Substitutions in a nanobody against Discoidin-1

The surface covered by this nanobody consisted mostly of loops, together with a short stretch of strand, on the F5/8 type C domain of Discoidin-1 subunit A from Dictyostelium discoideum. All structures and binding effects described here were predicted by models, and none was measured.

Target sequence: STQGLVQLLANAQCHLRTSTNYNGVHTQFNSALNYKNNGTNTIDGSEAWCSSIVDTNQYIVAGCEVPRTFMCVALQGRGDADQWVTSYKIRYSLDNVSWFEYRNGAAVTGVTDRNTVVNHFFDTPIRARSIAIHPLTWNGHISLRCEFYTQ

Starting nanobody: DVQLVESGGGLVQAGGSLRLSCAASGFTIINSIMYWGRQAPGKGREWVSGIDARFNNAAYASSVKGRFTISRDNAKNTLYLQMNNLKPEDTALYYCAKRTVVGGSAYYYWGQGTQVTVSS

A model of the two together, with the target as the first chain:
């Protein structure tokens, strides 16, 4: 359960950067959990971050100004299209130079639909300044919404 | 109260440059996603650029990429748009926005705008 944990992205304690974006309205700015278009303006885009290149070299990274203890990653698909990440790996770094692979690079199960949020609690909490989701397999396109939790 | 006041617009020849400013009050931009948008006569509002101001993490519409640069001064709580190599099709009312997510949906606080007119 994520009860009692603190959302790092929703609380603006860390921020996202991406390897590629499909275009200016398919960016990490749309990747909050349960993000939805509301139809109130013409600048709404995808209900997810969507990459421009579809291969295993894509990533989305949460960067924090101070080290954080990451307890859980939450993943969700794209809300307005049949696109989602079905498996991924996690990499992390304390100094943004040396990067380590969670579970020695083993795949973590992703999602299977647009909107169901799947939480993965790390085997041991990860102490890092940066943590990255690297999609490995997907349905339709590399598109996701996400959150990271701390204690 | 959230308030956004744009300035720096004007009449400029094609190929010229302008720098727009957006003074923000009622919140700090360092923890916000901020946008520039524009609206040409008879057209809908178009997204131009966005930035996560805390981390200088910017994105641009394809029509302006390479010509426009979004930036901010967190100490002055001010957002900027540097517009170079201006074209007549850039003529529009330009406004900045604070993006807020409530209940999973994005909401925007818009300024009143500053007019940019690019002549041939």
């Amino acid at each position: 359960s994520t009860q009692g944990l603190v959302q790092l992205l929703a609380n603006a304690q860390c921020h996202l950067r991406t390897s590629t974006n499909y275009n200016g309205v398919h960016t990490q700015f749309n990747s909050a959990l349960n993000y939805k278009n509301n139809g109130t303006n013409t600048i709404d885009g995808s209900e997810a971050w969507c990459s421009s290149i579809v291969d295993t070299n894509q990533y989305i990274v949460a960067g924090c100004e101070v080290p954080r203890t990451f307890m859980c990653v939450a993943l969700q698909g794209r809300g307005d299209a049949d696109q989602w990440v079905t498996s991924y790996k996690i990499r992390y770094s304390l100094d943004n130079v040396s990067w380590f692979e969670y579970r020695n690079g083993a795949a973590v199960t992703g999602v299977t639909d647009r909107n169901t949020v799947v939480n993965h609690f790390f085997d041991t909490p990860i102490r890092a300044r940066s943590i990255a989701i690297h999609p490995l397999t997907w349905n339709g396109h590399i598109s996701l919404r996400c959150e990271f939790y701390t204690q | 109260d959230v308030q956004l006041v744009e300035s720096g617009g004007g009449l400029v020849q094609a190929g010229g440059s302008l720098r727009l400013s957006c003074a923000a009050s009622g919140f700090t931009i360092i923890n916000s996603i901020m946008y520039w948008g524009r609206q040409a006569p008879g057209k809908g509002r178009e997204w131009v650029s966005g930035i996560d101001a805390r981390f200088n993490n910017a994105a641009y519409a394809s029509s302006v990429k390479g010509r426009f640069t979004i930036s901010r001064d967190n100490a002055k709580n001010t957002l900027y748009l540097q517009m170079n190599n201006l074209k007549p099709e850039d003529t529009a009312l330009y406004y900045c926005a604070k993006r807020t997510v409530v209940g999973g949906s994005a909401y925007y606080y818009w300024g009143q705008g500053t007019q940019v007119t690019v002549s041939s």

Numbering ran sequentially along each chain rather than by an antibody scheme. Each step was made on, and compared with, the best design so far, called the reference. The first reference was the starting nanobody, which could not be placed reliably on the target.

Step 1 introduced R99H and A106T in CDR3, where neither original residue had an assignable contact. The pair was predicted to be neutral. Placement remained just as uncertain, and both substitutions were dropped.

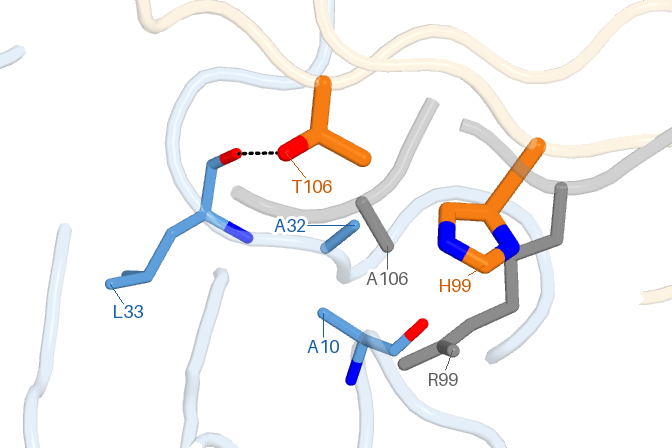
R99H and A106T near target Ala10, Ala32 and Leu33, with the old binder overlaid on the new pose, old side chains gray, new ones orange and target residues blue. Dashes in these pictures mark polar contacts in a single prediction; the description keeps to bonds found in a majority of the models.

Step 2 combined D52E in CDR2 with S105T in CDR3, again without known contacts for the old residues. Predicted affinity rose, and both were kept. A defined pose emerged, with binder Glu52 against target Phe29 and binder Thr105 against target Asn38. Each side chain gained a carbon, which may have improved packing, but their contributions were not separated.

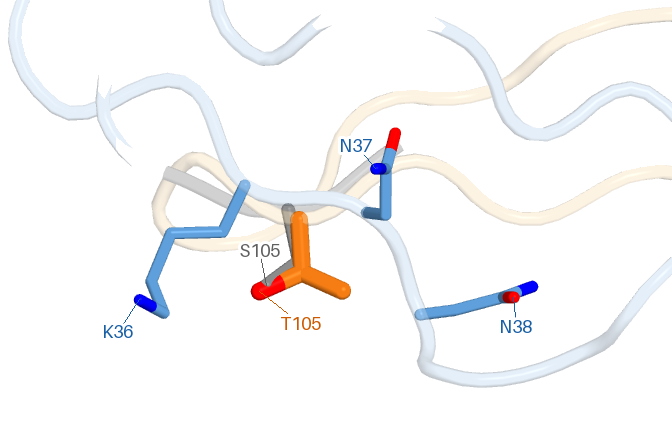
S105T beside target Lys36, Asn37 and Asn38.

Step 3 made N57D in CDR2, where Asn57 grazed target Leu16, Arg17, Gln28 and Phe29. The substitution was predicted to be deleterious and was discarded. The pose became uncertain, leaving no contacts to explain the loss.

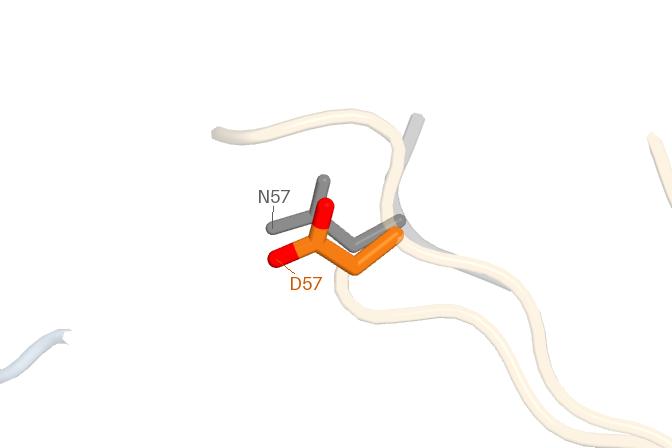
N57D in an overlay, with no target residue close enough to draw.

In step 4, E52A shortened the CDR2 glutamate that lay against target Phe29. Predicted affinity was about level, although the variant could no longer be placed reliably. The reference kept Glu52.

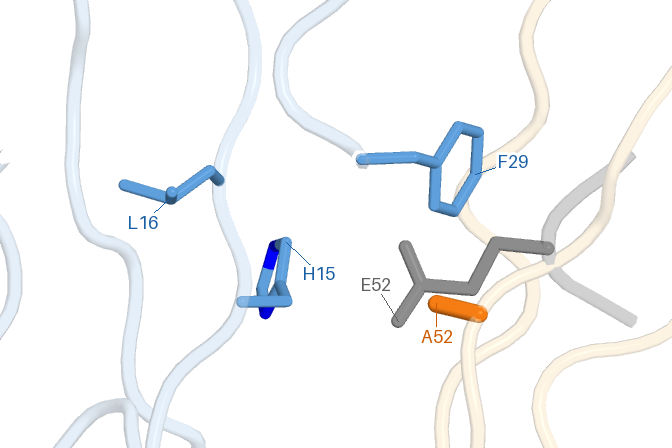
E52A near target His15, Leu16 and Phe29.

Step 5 applied A53P to a CDR2 alanine with no persistent target contact. Predicted affinity rose, making this the reference. Pro53 only brushed target His15, but neighbouring binder Arg54 now packed against that ring. Proline restricts the backbone, so it may have helped by shaping the loop.

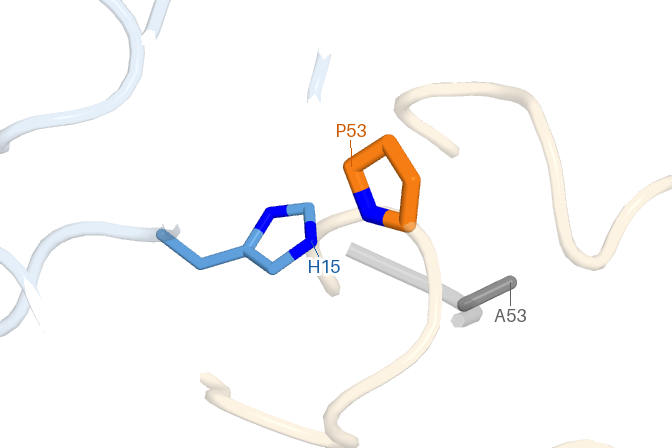
A53P in an overlay beside target His15.

Step 6 paired N57D with V101L in CDR3. In the reference, Asn57 hydrogen-bonded to the backbone of target Leu16, and Val101 just reached target Tyr35. The pair was predicted to be neutral and was not retained. Asp57 formed a hydrogen bond with target His15 and a salt bridge with target Arg17, while Leu101 packed against target Tyr35. Binder Trp47 and Phe55 also gained packing, but binder Arg54 and Arg99 lost target His15 and Tyr35, respectively. Gains and losses may have cancelled.

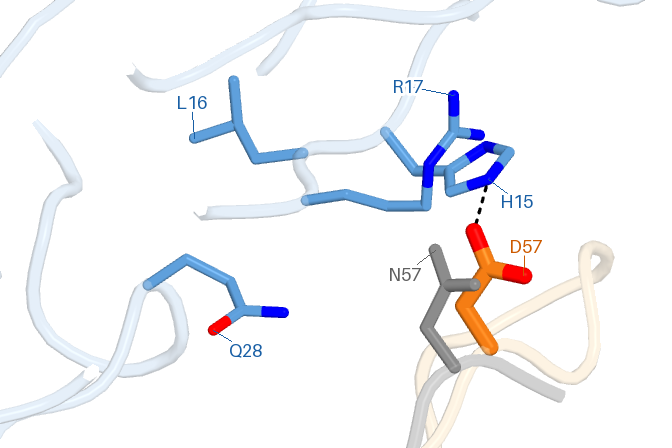
N57D among target His15, Leu16, Arg17 and Gln28.

Step 7 changed CDR2 with P53A, N57D and A58T. Pro53 had grazed target His15, Asn57 had bonded to target Leu16, and Ala58 had no steady partner. Predicted affinity hardly moved, so the reference stood. Asp57 hydrogen-bonded to target His15 and rested on target Phe29, while Ala53 and Thr58 made no lasting contact. New contacts from binder Ala59, Val101 and Tyr108 were possibly offset by lost packing from binder Arg54 and Arg99.

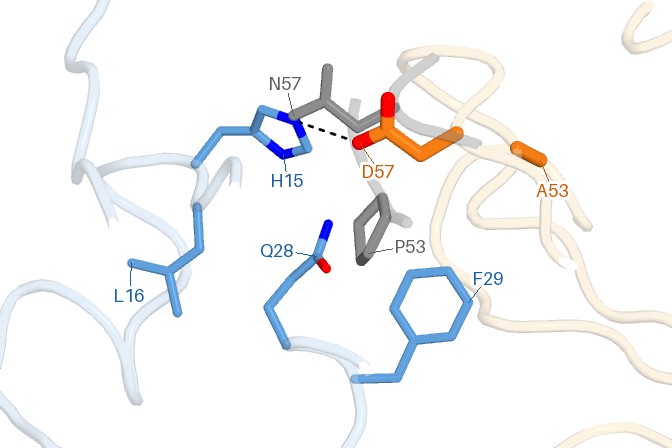
N57D and P53A near target His15, Leu16, Gln28 and Phe29.

Step 8 brought P53N and A106W. Pro53 lay lightly on target His15, whereas Ala106 in CDR3 packed against target Tyr35 and used its backbone to hydrogen-bond with target Lys36 and Asn38. Predicted affinity fell sharply, and the pair was rejected. No reliable pose remained. Tryptophan may have been too bulky where the backbones met, though losing the proline could also have contributed.

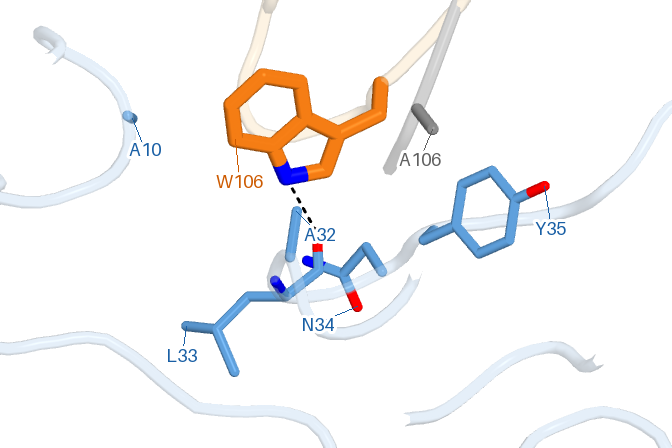
A106W in an overlay near target Ala32, Leu33, Asn34 and Tyr35.

Step 9 tested N57D alone, replacing the amide that bonded to the backbone of target Leu16. It was predicted to be neutral and was set aside. The nanobody shifted, leaving Asp57 without a steady partner. Binder Arg45, Phe55 and Tyr108 picked up target Asn41, Arg17 and Ile43, respectively, perhaps compensating for that bond and for the packing that binder Arg99 lost on target Tyr35.

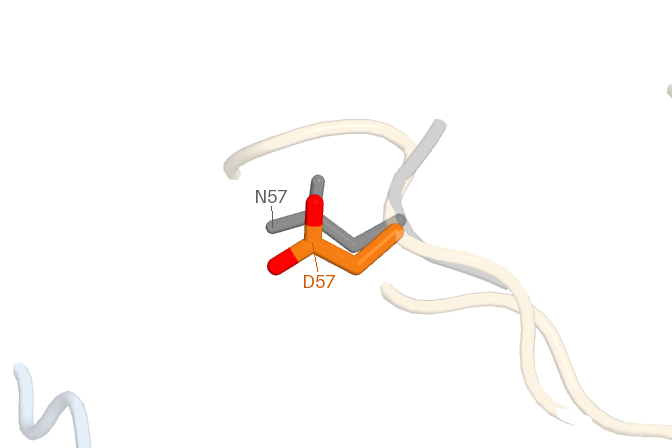
N57D with the old binder overlaid and no target residue within drawing range.

Step 10 placed G104L and Y108L in CDR3. Gly104 had shared a backbone hydrogen bond with target Lys36, and Tyr108 had leaned on target Asn41. Predicted affinity fell, and neither was kept. The pose was no longer dependable. Leucine may have disfavoured a backbone shape open to glycine, but the pair did not isolate the cause.

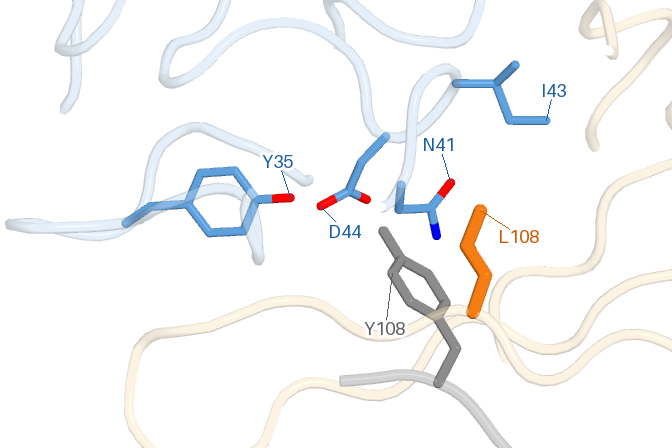
Y108L near target Tyr35, Asn41, Ile43 and Asp44.

Step 11 joined E52A and N57D, where Glu52 packed against target His15 and Phe29 and Asn57 bonded to target Leu16. The combination was predicted to be neutral, leaving the reference unchanged. Ala52 still reached target Phe29, Asp57 formed a salt bridge with target Arg17, and binder Tyr35, Pro53 and Phe55 gained packing. The contacts did not explain why these additions brought no advantage.

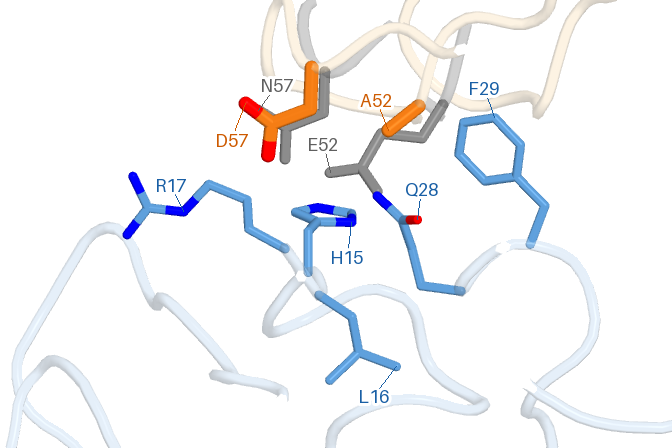
N57D and E52A beside target His15, Arg17 and Phe29.

Step 12 combined S32Y in CDR1 with N57D and V101L. Ser32 had no stable contact, Asn57 bonded to target Leu16, and Val101 skimmed target Tyr35. The set was predicted to be beneficial, and all three were carried forward. Asp57 packed against and hydrogen-bonded to target His15, and Leu101 lay on target Tyr35, while binder Arg54 and Arg99 lost those partners. Only S32Y distinguished this variant from step 6, which pointed to Tyr32 in this background. It made no steady target contact, so its effect was presumably indirect.

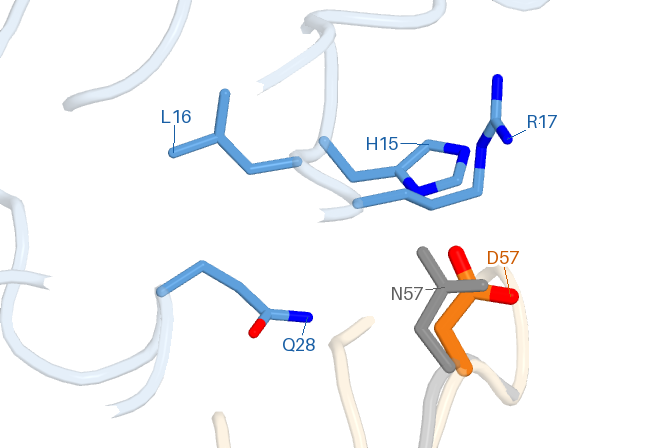
N57D next to target His15, Leu16, Arg17 and Gln28.

Step 13 made E52S at the CDR2 glutamate resting on target Phe29. Predicted affinity rose substantially, and Ser52 entered the reference. It kept that contact, and binder Tyr108 gained packing on target Ile43. A small, uncharged residue may have sat more comfortably beside the aromatic ring. Alanine had twice brought no gain, however, so the hydroxyl or the changed background probably mattered too.

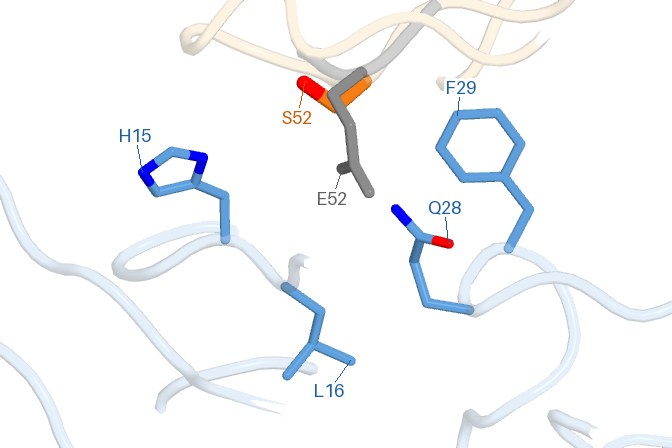
E52S near target His15, Leu16, Gln28 and Phe29.

Step 14 introduced I33V in CDR1 and P53A in CDR2, whose old side chains met target Phe29 and Ala12, respectively. Predicted affinity rose slightly, and both were retained. Val33 still touched target Phe29, Ala53 had no steady contact, and binder Arg54 lost a hydrogen bond to the backbone of target Ala12. These contacts did not account for the gain, but the proline now appeared dispensable.

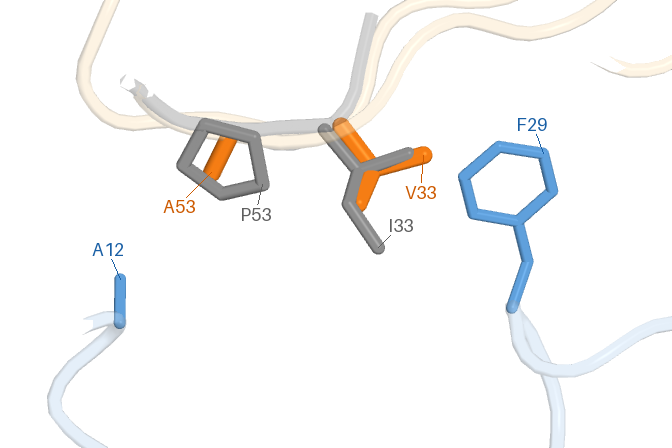
I33V and P53A with target Ala12 and Phe29.

Step 15 tried G50L and R54F in CDR2, where Gly50 skirted target Phe29 and Arg54 lay against target Ala12. The pair was predicted to be strongly deleterious and was dropped. The nanobody lost its defined placement. Crowding of target Phe29 by leucine and replacement of a flexible, charged arginine with a rigid ring were both plausible causes.

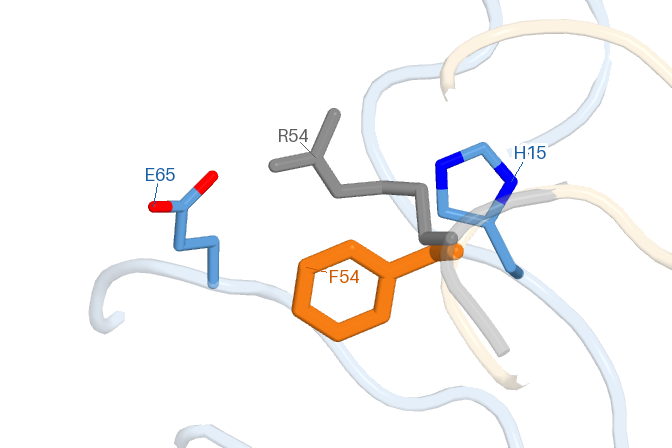
R54F in an overlay near target His15 and Glu65.

Step 16 made T105L and Y108L in CDR3. Thr105 had touched target Asn38, and Tyr108 had touched target Asn41 and Ile43. The pair was predicted to be slightly beneficial and was kept. Leu105 reached target Lys36 as well as Asn38, and Leu108 stayed on target Ile43. In the binder framework, Arg45 and Trp47 gained hydrogen bonds to target Thr42, and Trp47 gained packing on target Phe29. Leucine may have suited the aliphatic parts of lysine and isoleucine. Tolerance of Y108L here also cast suspicion on G104L in step 10, although the backgrounds differed.

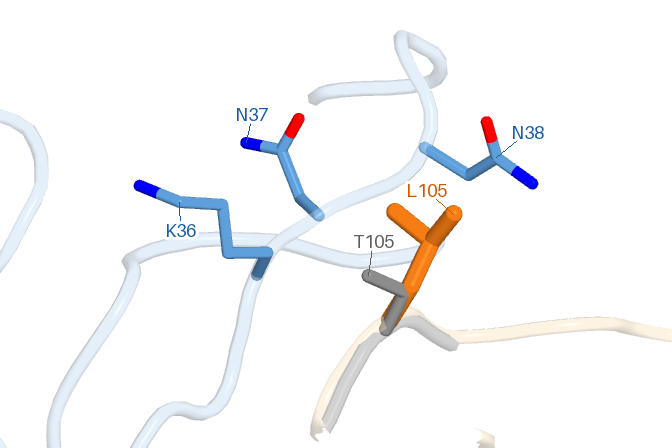
T105L beside target Lys36, Asn37 and Asn38.

The design from step 16 was the best overall, with a confidently modelled interface and predicted affinity far above that of the start. It carried S32Y, I33V, D52S, N57D, V101L, S105L and Y108L.

Final nanobody: DVQLVESGGGLVQAGGSLRLSCAASGFTIINYVMYWGRQAPGKGREWVSGISARFNDAAYASSVKGRFTISRDNAKNTLYLQMNNLKPEDTALYYCAKRTLVGGLAYLYWGQGTQVTVSS

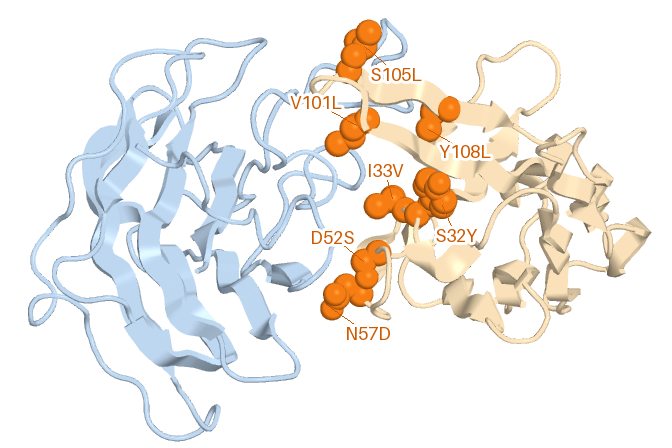
The whole final complex, with the target pale blue, the binder pale orange and side chains that differ from the start as orange spheres.

Overall, the predictions favoured a binder that surrounded target Phe29 with compact side chains at Val33, Ser52 and Ala59, alongside framework Trp47. Serine in place of binder Glu52 gave the largest predicted gain. Target Ile43 was covered mainly by aromatic and aliphatic binder residues, namely Tyr35, Trp47, Leu108 and Trp110. Target His15 met the ring of binder Phe55 and a hydrogen-bonding partner in Asp57, although that aspartate was part of a gain only together with Tyr32 and Leu101.

Along target Tyr35 to Asn38, the predictions favoured leucines at binder positions 101 and 105, with small Gly104 and Ala106 supplying backbone hydrogen bonds. They disfavoured variants with bulky residues at binder positions 50, 104 or 106, or phenylalanine at 54, though each was tested only in a pair. Variants with a salt bridge to target Arg17 showed no predicted advantage.